Researcher: The target is a spore coat protein from Bacillales, and the site lies along its helices.

Its sequence: MNDDKKKLEEVLSHSLEVEEDLMRTYLITADNIHDDAELKNRLENFAEGNAKRTDQLMNELKELKDK

The starting nanobody: EVQLVESGGGVVQPGGSLRLSCAASGFIFSSSFMYWYRQAAGIERELIASILNGGYTRYVKSVKGRFTISRDNSENTMYLQMNSLRAEDTGLYYCATIGRRTPNGPRREHWGQGTLVTVSS

Co-folded model of the target and the binder:
Amino acid sequence: MNDDKKKLEEVLSHSLEVEEDLMRTYLITADNIHDDAELKNRLENFAEGNAKRTDQLMNELKELKDK
Amino acid sequence: EVQLVESGGGVVQPGGSLRLSCAASGFIFSSSFMYWYRQAAGIERELIASILNGGYTRYVKSVKGRFTISRDNSENTMYLQMNSLRAEDTGLYYCATIGRRTPNGPRREHWGQGTLVTVSS
């Protein structure tokens, strides 16, 4: 289980970092959209999903380490 | 209103240390993602460190092992401890936050005004 736990930690950490990066990217992109309110709103909603998953992944990592 | 105020910048010799502070107000600090950026002259702002609301930290390669980001939720303050400073660390250092969605709008990234760090011999 220790090798599997280490692999799982790496996947969760990488996924968290990707979600955070996407959140920032979508917020910056949406902030620069001035003539397509639907796309702007979709990207802002995507960023909310990214933020939620970032929080969830952080909690999973904490629980995995606390075993 | 979200406010971020950086302090602790100054002039230091190579190999020296500085501790930057970012005092925050106008939002729920403990549930926010916090960031340090820096900007050298003629270059775009670069994200250098992040600390999430649960304490997860990330660093870019150029500062990893030399800089330490931390937060004190009871003081609404984020810190950047900078050790082993180099000339290429010279620049304007900004703190930033991404808080929660509110009824008034989506998440936004907010920045402070910056604090200047100069590393020169």

How do they meet?

Modeller: All structures and binding effects here are computed predictions, not measurements. Numbering is sequential along each chain. The binder's CDR1 and CDR2 loops cover target Leu16, Glu20, Met23 and Met58, while CDR3 reaches target Leu27 and Glu48.

Researcher: The first trial changes binder asparagine 53 to histidine, tyrosine 56 to phenylalanine and arginine 107 to serine. Asn53 grazes target Asp55 and Met58, Tyr56 contacts Leu16, Glu17, Met58 and Leu61, and Arg107 contacts Leu27, Glu48 and Ala51. Better, worse or the same?

Modeller: Much worse, by prediction. His53 meets target Met58, but Phe56 loses Met58 and Leu61, and Ser107 only brushes Leu27. Lost packing may be responsible.

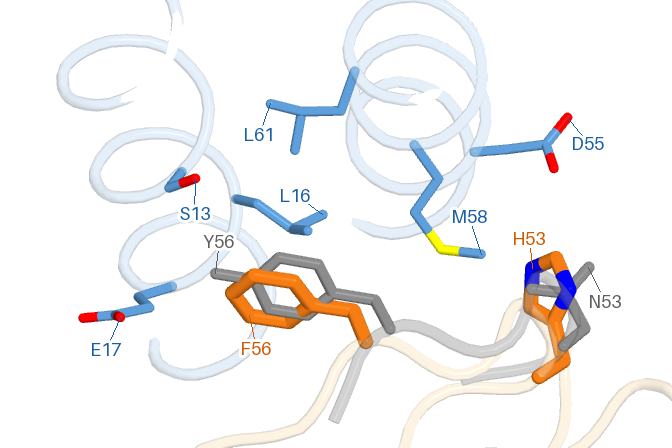
Tyrosine 56 to phenylalanine and asparagine 53 to histidine, old side chains gray and new orange, with target Leu16, Glu17 and Met58 in blue. Throughout, dashed lines are the polar contacts of just the one model drawn; the text counts only contacts that most of the models share.

Researcher: Could tyrosine 35 to arginine, glycine 54 to glutamine and arginine 58 to tyrosine weaken binding? Tyr35 hydrogen-bonds to target Glu20 and lies against Arg24, Gly54 skims Met58, and binder Arg58 forms salt bridges with Glu20 and Asp21.

Modeller: Yes, a large loss is predicted. No reliable placement emerges, perhaps because both polar partners of target Glu20 are replaced.

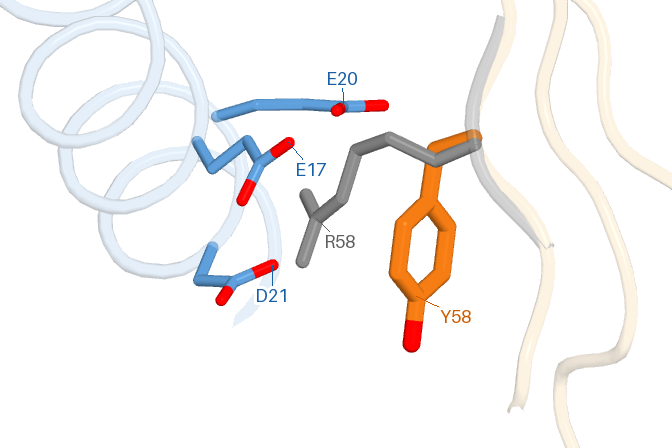
Arginine 58 to tyrosine, overlaid on the earlier pose beside target Glu17, Glu20 and Asp21.

Researcher: Would you keep phenylalanine 33 to tyrosine, glycine 54 to leucine and glutamate 109 to valine? Phe33 touches target Met23, Ala51 and Thr54, Gly54 skims Met58, and Glu109 has no stable partner.

Modeller: Keep them; predicted binding improves, making this the working design. Tyr33 hydrogen-bonds to target Asp55 and joins Leu54 against Met58, while Val109 meets Leu27 and binder Trp111 reaches Ile28. Broader hydrophobic coverage probably helps.

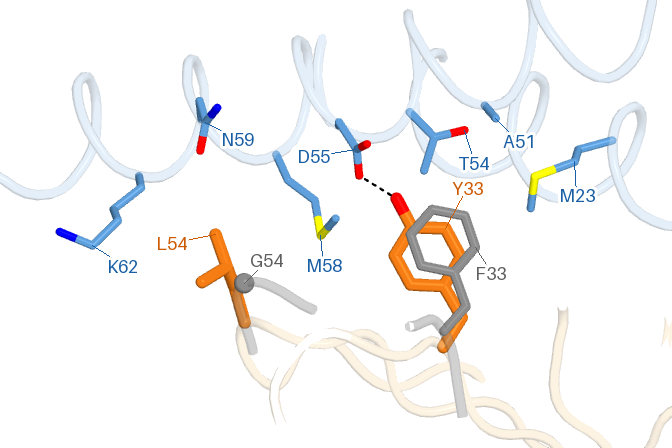
Phenylalanine 33 to tyrosine and glycine 54 to leucine near target Met23, Asp55 and Met58.

Researcher: What is expected from tyrosine 33 to threonine with arginine 101 to tryptophan? Tyr33 covers target Met23, Thr54 and Met58, and Arg101 engages Asn45 and Glu48.

Modeller: Greatly diminished binding is expected. Thr33 scarcely reaches target Glu20, and Trp101 finds no lasting contact. Threonine seems too short to replace the ring.

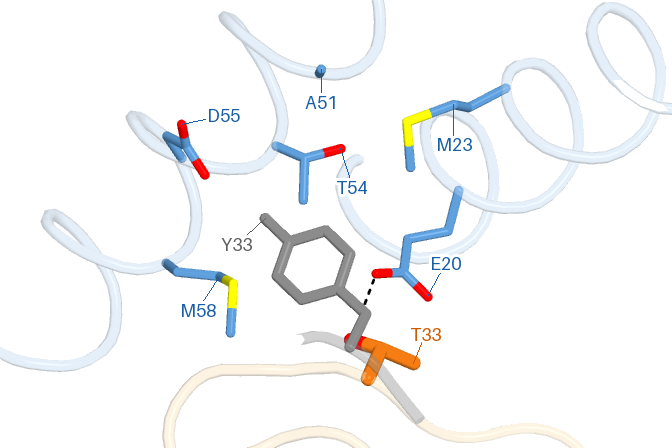
Tyrosine 33 to threonine near target Glu20, Met23 and Met58.

Researcher: Would tyrosine 35 to proline with isoleucine 98 to methionine raise or lower binding? Tyr35 bonds to target Glu20, and Ile98 rests against Met23, Arg24 and Leu27.

Modeller: Lower it sharply, the prediction says, leaving the binder's position uncertain. Proline cannot supply tyrosine's hydrogen bond and may distort the strand.

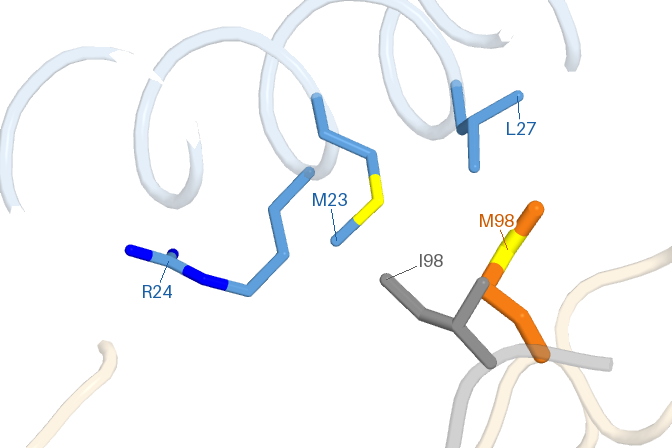
Isoleucine 98 to methionine, overlaid on the earlier pose beside target Met23, Arg24 and Leu27.

Researcher: Take tyrosine 56 to aspartate and proline 106 to threonine. Tyr56 covers target Leu16, Met58 and Leu61, and Pro106 touches Glu44. Better, worse or the same?

Modeller: Far worse as modelled, with no dependable pose. A carboxylate probably suits that hydrophobic patch poorly.

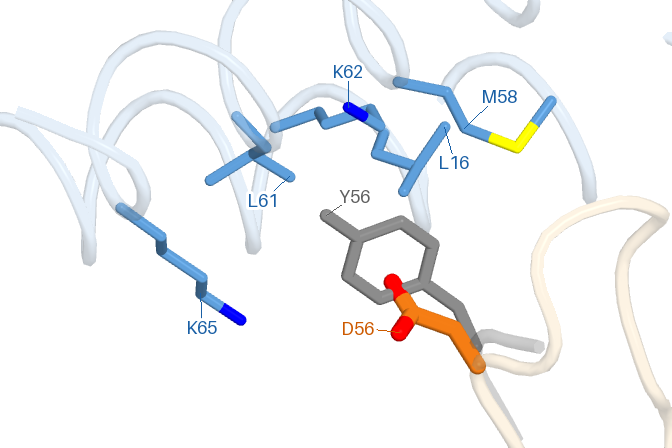
Tyrosine 56 to aspartate, overlaid on the earlier pose beside target Leu16, Met58 and Leu61.

Researcher: Could tyrosine 35 to valine with arginine 58 to leucine weaken the interaction? Both current residues engage target Glu20.

Modeller: Yes, severely, by prediction. The complex is unresolved, but neither replacement offers a polar group for that glutamate, a plausible cause.

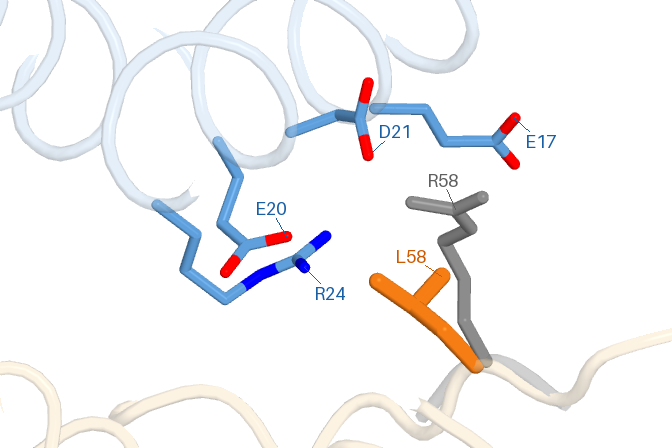
Arginine 58 to leucine, overlaid on the earlier pose beside target Glu17 and Glu20.

Researcher: Keep or drop tyrosine 33 to threonine with arginine 58 to histidine? Tyr33 contacts target Met23, Thr54, Asp55 and Met58, and binder Arg58 pairs with Glu20.

Modeller: Drop them; computed binding suffers greatly. Thr33 hydrogen-bonds to target Glu20 and His58 to Glu17, apparently too little to replace the ring's packing and the salt bridge.

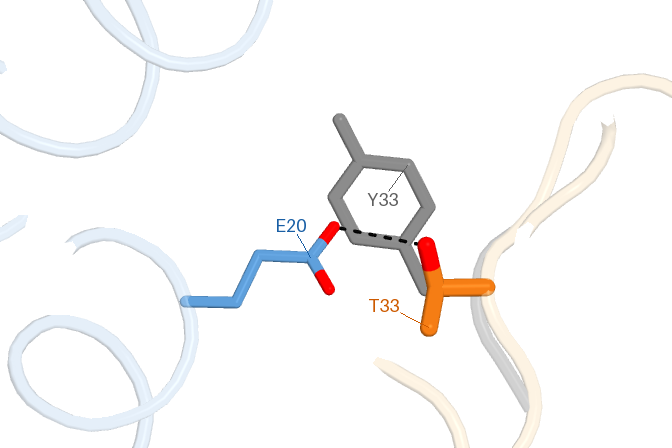
Tyrosine 33 to threonine near target Glu20, with the old binder overlaid on the new pose.

Researcher: What should follow from tyrosine 35 to lysine and leucine 52 to asparagine? Tyr35 touches target Glu20 and Arg24, and Leu52 touches Glu20 and Met58.

Modeller: Much weaker predicted binding. The binder shifts, Lys35 pairs with target Asp21 but sits near Arg24, and Asn52 merely grazes Leu16. Charge repulsion and lost packing may both contribute.

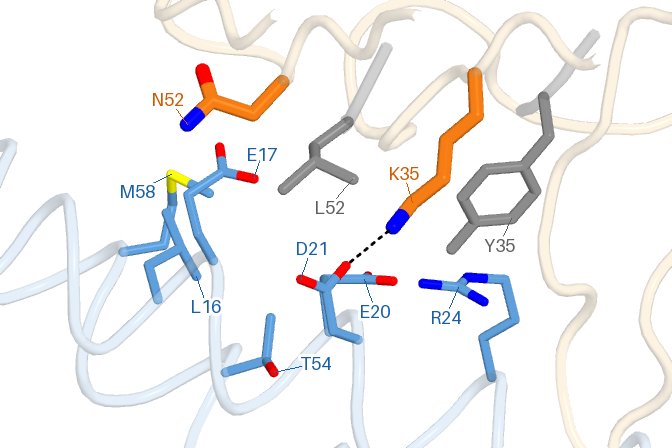
Tyrosine 35 to lysine and leucine 52 to asparagine near target Leu16, Asp21 and Arg24.

Researcher: Would tyrosine 35 to proline and tyrosine 56 to proline raise or lower binding? The first contacts target Glu20 and Arg24, the second Leu16, Met58 and Leu61.

Modeller: A steep fall is predicted, without a trustworthy placement. Two prolines remove both aromatic surfaces and may strain the backbone.

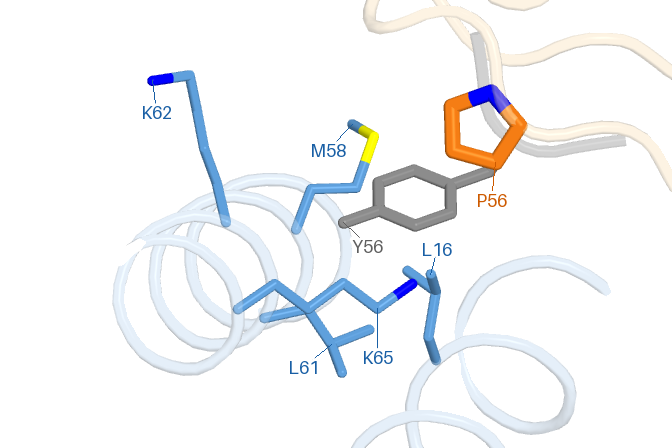
Tyrosine 56 to proline, overlaid on the earlier pose beside target Leu16, Met58 and Leu61.

Researcher: How does tyrosine 33 to phenylalanine with valine 109 to isoleucine compare with the working design? Tyr33 hydrogen-bonds to target Asp55, and Val109 touches Leu27.

Modeller: About the same in prediction, so the working design stays. Phe33 keeps target Met23, Thr54 and Met58 without the hydrogen bond, and Ile109 meets Ile28. The ring seems to matter more than its hydroxyl.

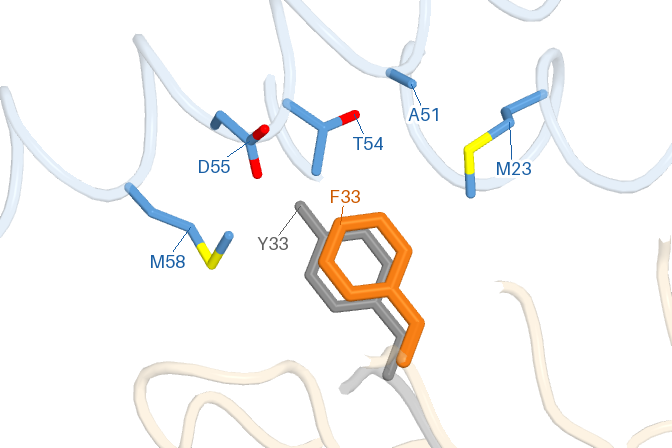
Tyrosine 33 to phenylalanine near target Met23, Asp55 and Met58.

Researcher: Could asparagine 53 to proline with proline 106 to arginine weaken binding? Asn53 brushes target Met58, and Pro106 rests on Glu44.

Modeller: Unlikely; they are predicted to strengthen it, and both enter the working design. Pro53 settles against target Met58 and Arg106 forms a salt bridge with Glu44. Binder Arg107 gains one with Asp55, though Arg101 loses its contacts. Proline may steady CDR2 while arginine complements the acidic surface.

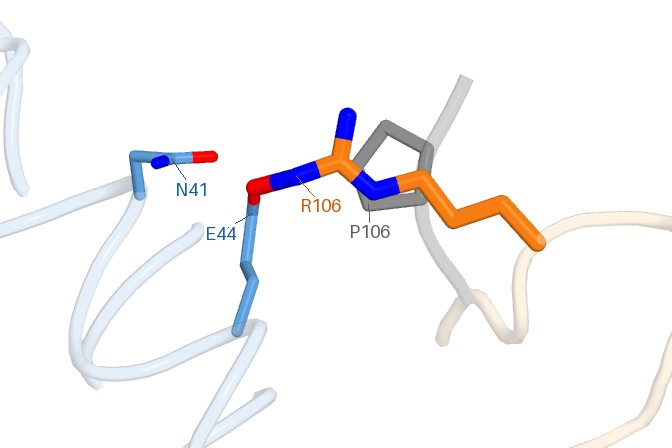
Proline 106 to arginine near target Asn41 and Glu44.

Researcher: Would you keep tyrosine 35 to histidine, leucine 52 to isoleucine and tyrosine 56 to phenylalanine? Tyr35 bonds to target Glu20, while Leu52 and Tyr56 share target Leu16 and Met58.

Modeller: Drop them; modelled binding suffers badly. His35 hydrogen-bonds to target Glu20 and Arg24, but Ile52 retains only Leu16, and Phe56 only Leu61. Thinner packing around target Met58 may explain it.

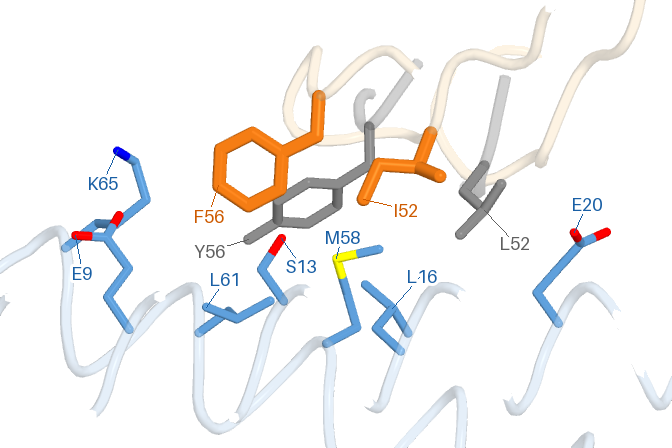
Tyrosine 56 to phenylalanine and leucine 52 to isoleucine near target Leu16, Met58 and Leu61.

Researcher: What is expected of isoleucine 98 to glycine with valine 109 to isoleucine? Ile98 covers target Met23, Arg24 and Leu27, and Val109 covers Leu27 and Ile28.

Modeller: Far poorer predicted binding, with no clear docking position. Ile109 was tolerated in an earlier trial, so losing the side chain at 98 is the likelier cause.

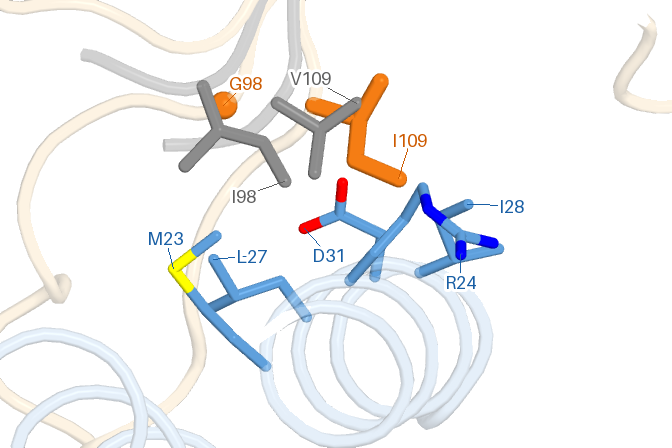
Isoleucine 98 to glycine and valine 109 to isoleucine, overlaid on the earlier pose beside target Met23, Leu27 and Ile28.

Researcher: Would tyrosine 33 to glycine and proline 53 to asparagine raise or lower binding? Both residues touch target Met58, and Tyr33 also reaches Glu20, Met23, Thr54 and Asp55.

Modeller: Lower it greatly, as computed. Asn53 still meets target Met58, but Gly33 holds no steady contact, again suggesting that the ring matters.

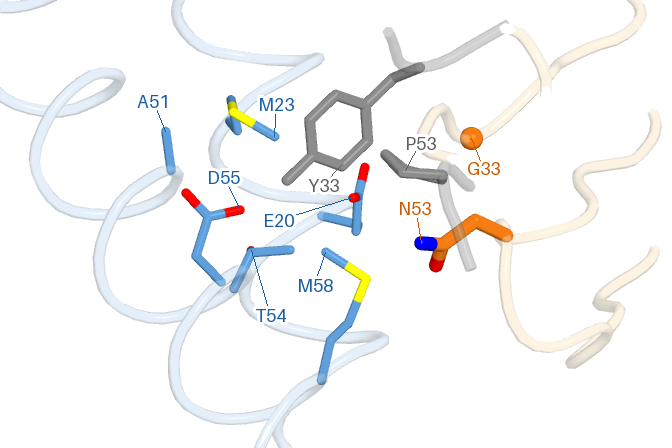
Tyrosine 33 to glycine and proline 53 to asparagine near target Met23, Asp55 and Met58.

Researcher: Consider tyrosine 35 to arginine, leucine 54 to isoleucine and tyrosine 56 to arginine. Tyr35 contacts target Glu20 and Arg24, and the other two lie against Met58. Better, worse or the same?

Modeller: Much worse in prediction, and the arrangement is uncertain. One arginine would face target Arg24 and the other a hydrophobic patch, both probably unfavorable.

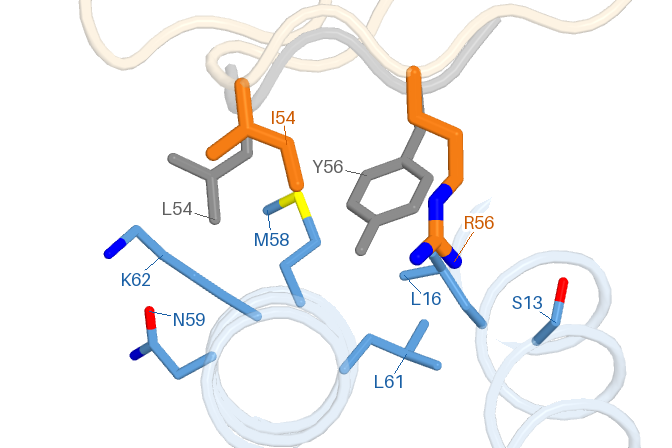
Tyrosine 56 to arginine and leucine 54 to isoleucine, overlaid on the earlier pose beside target Leu16, Met58 and Lys62.

Researcher: Could tyrosine 56 to phenylalanine with arginine 107 to tyrosine weaken binding? Tyr56 covers target Leu16, Met58 and Leu61, and Arg107 contacts Glu48, Ala51 and Asp55.

Modeller: Unlikely; predicted binding improves, so both are kept. Phe56 retains those contacts and adds target Lys62. Tyr107 keeps Ala51 and a backbone hydrogen bond to Glu48, while binder Arg106 trades its Glu44 salt bridge for packing against Glu48. These contacts don't clearly explain the gain, and neither substitution is tested alone.

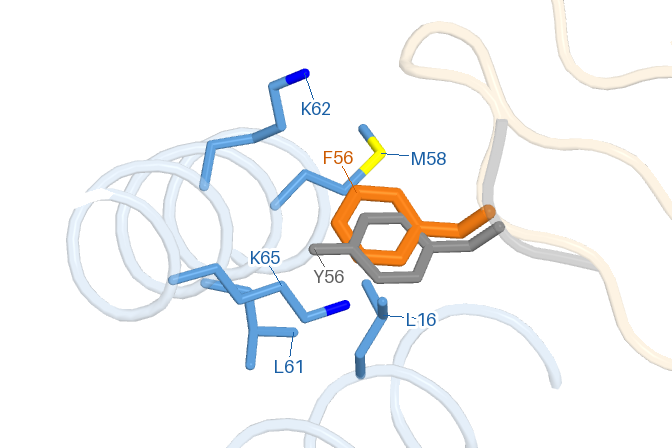
Tyrosine 56 to phenylalanine near target Leu16, Met58, Leu61 and Lys62.

Researcher: Which design is best overall?

Modeller: This working design, predicted to bind far better than the start, with a confidently modelled interface. It carries the new residues Tyr33, Pro53, Leu54, Phe56, Arg106, Tyr107 and Val109.

Its sequence: EVQLVESGGGVVQPGGSLRLSCAASGFIFSSSYMYWYRQAAGIERELIASILPLGFTRYVKSVKGRFTISRDNSENTMYLQMNSLRAEDTGLYYCATIGRRTPNGRYRVHWGQGTLVTVSS

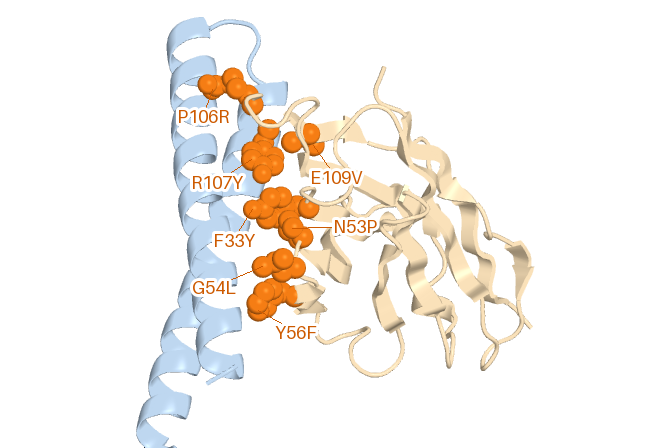
The whole final complex, target pale blue and binder pale orange, with side chains that differ from the start as orange spheres.

Researcher: What does this target want from a binder?

Modeller: The predictions favor hydrophobic cover around target Met58, supplied by an aromatic ring at binder position 33, Leu52, Pro53, Leu54 and another ring at 56. They favor retaining binder Tyr35 and Arg58 as polar partners for target Glu20, with binder Ile98, Val109 and Trp111 covering the patch around target Leu27 and Ile28. Binder Arg106 and Tyr107 suit the edge near target Glu48.

Because the substitutions come in groups, individual roles are inferred. Still, the predictions argue against shrinking binder positions 33, 98 or 107, putting charge or proline at 56, and replacing Tyr35, Leu52 or Arg58.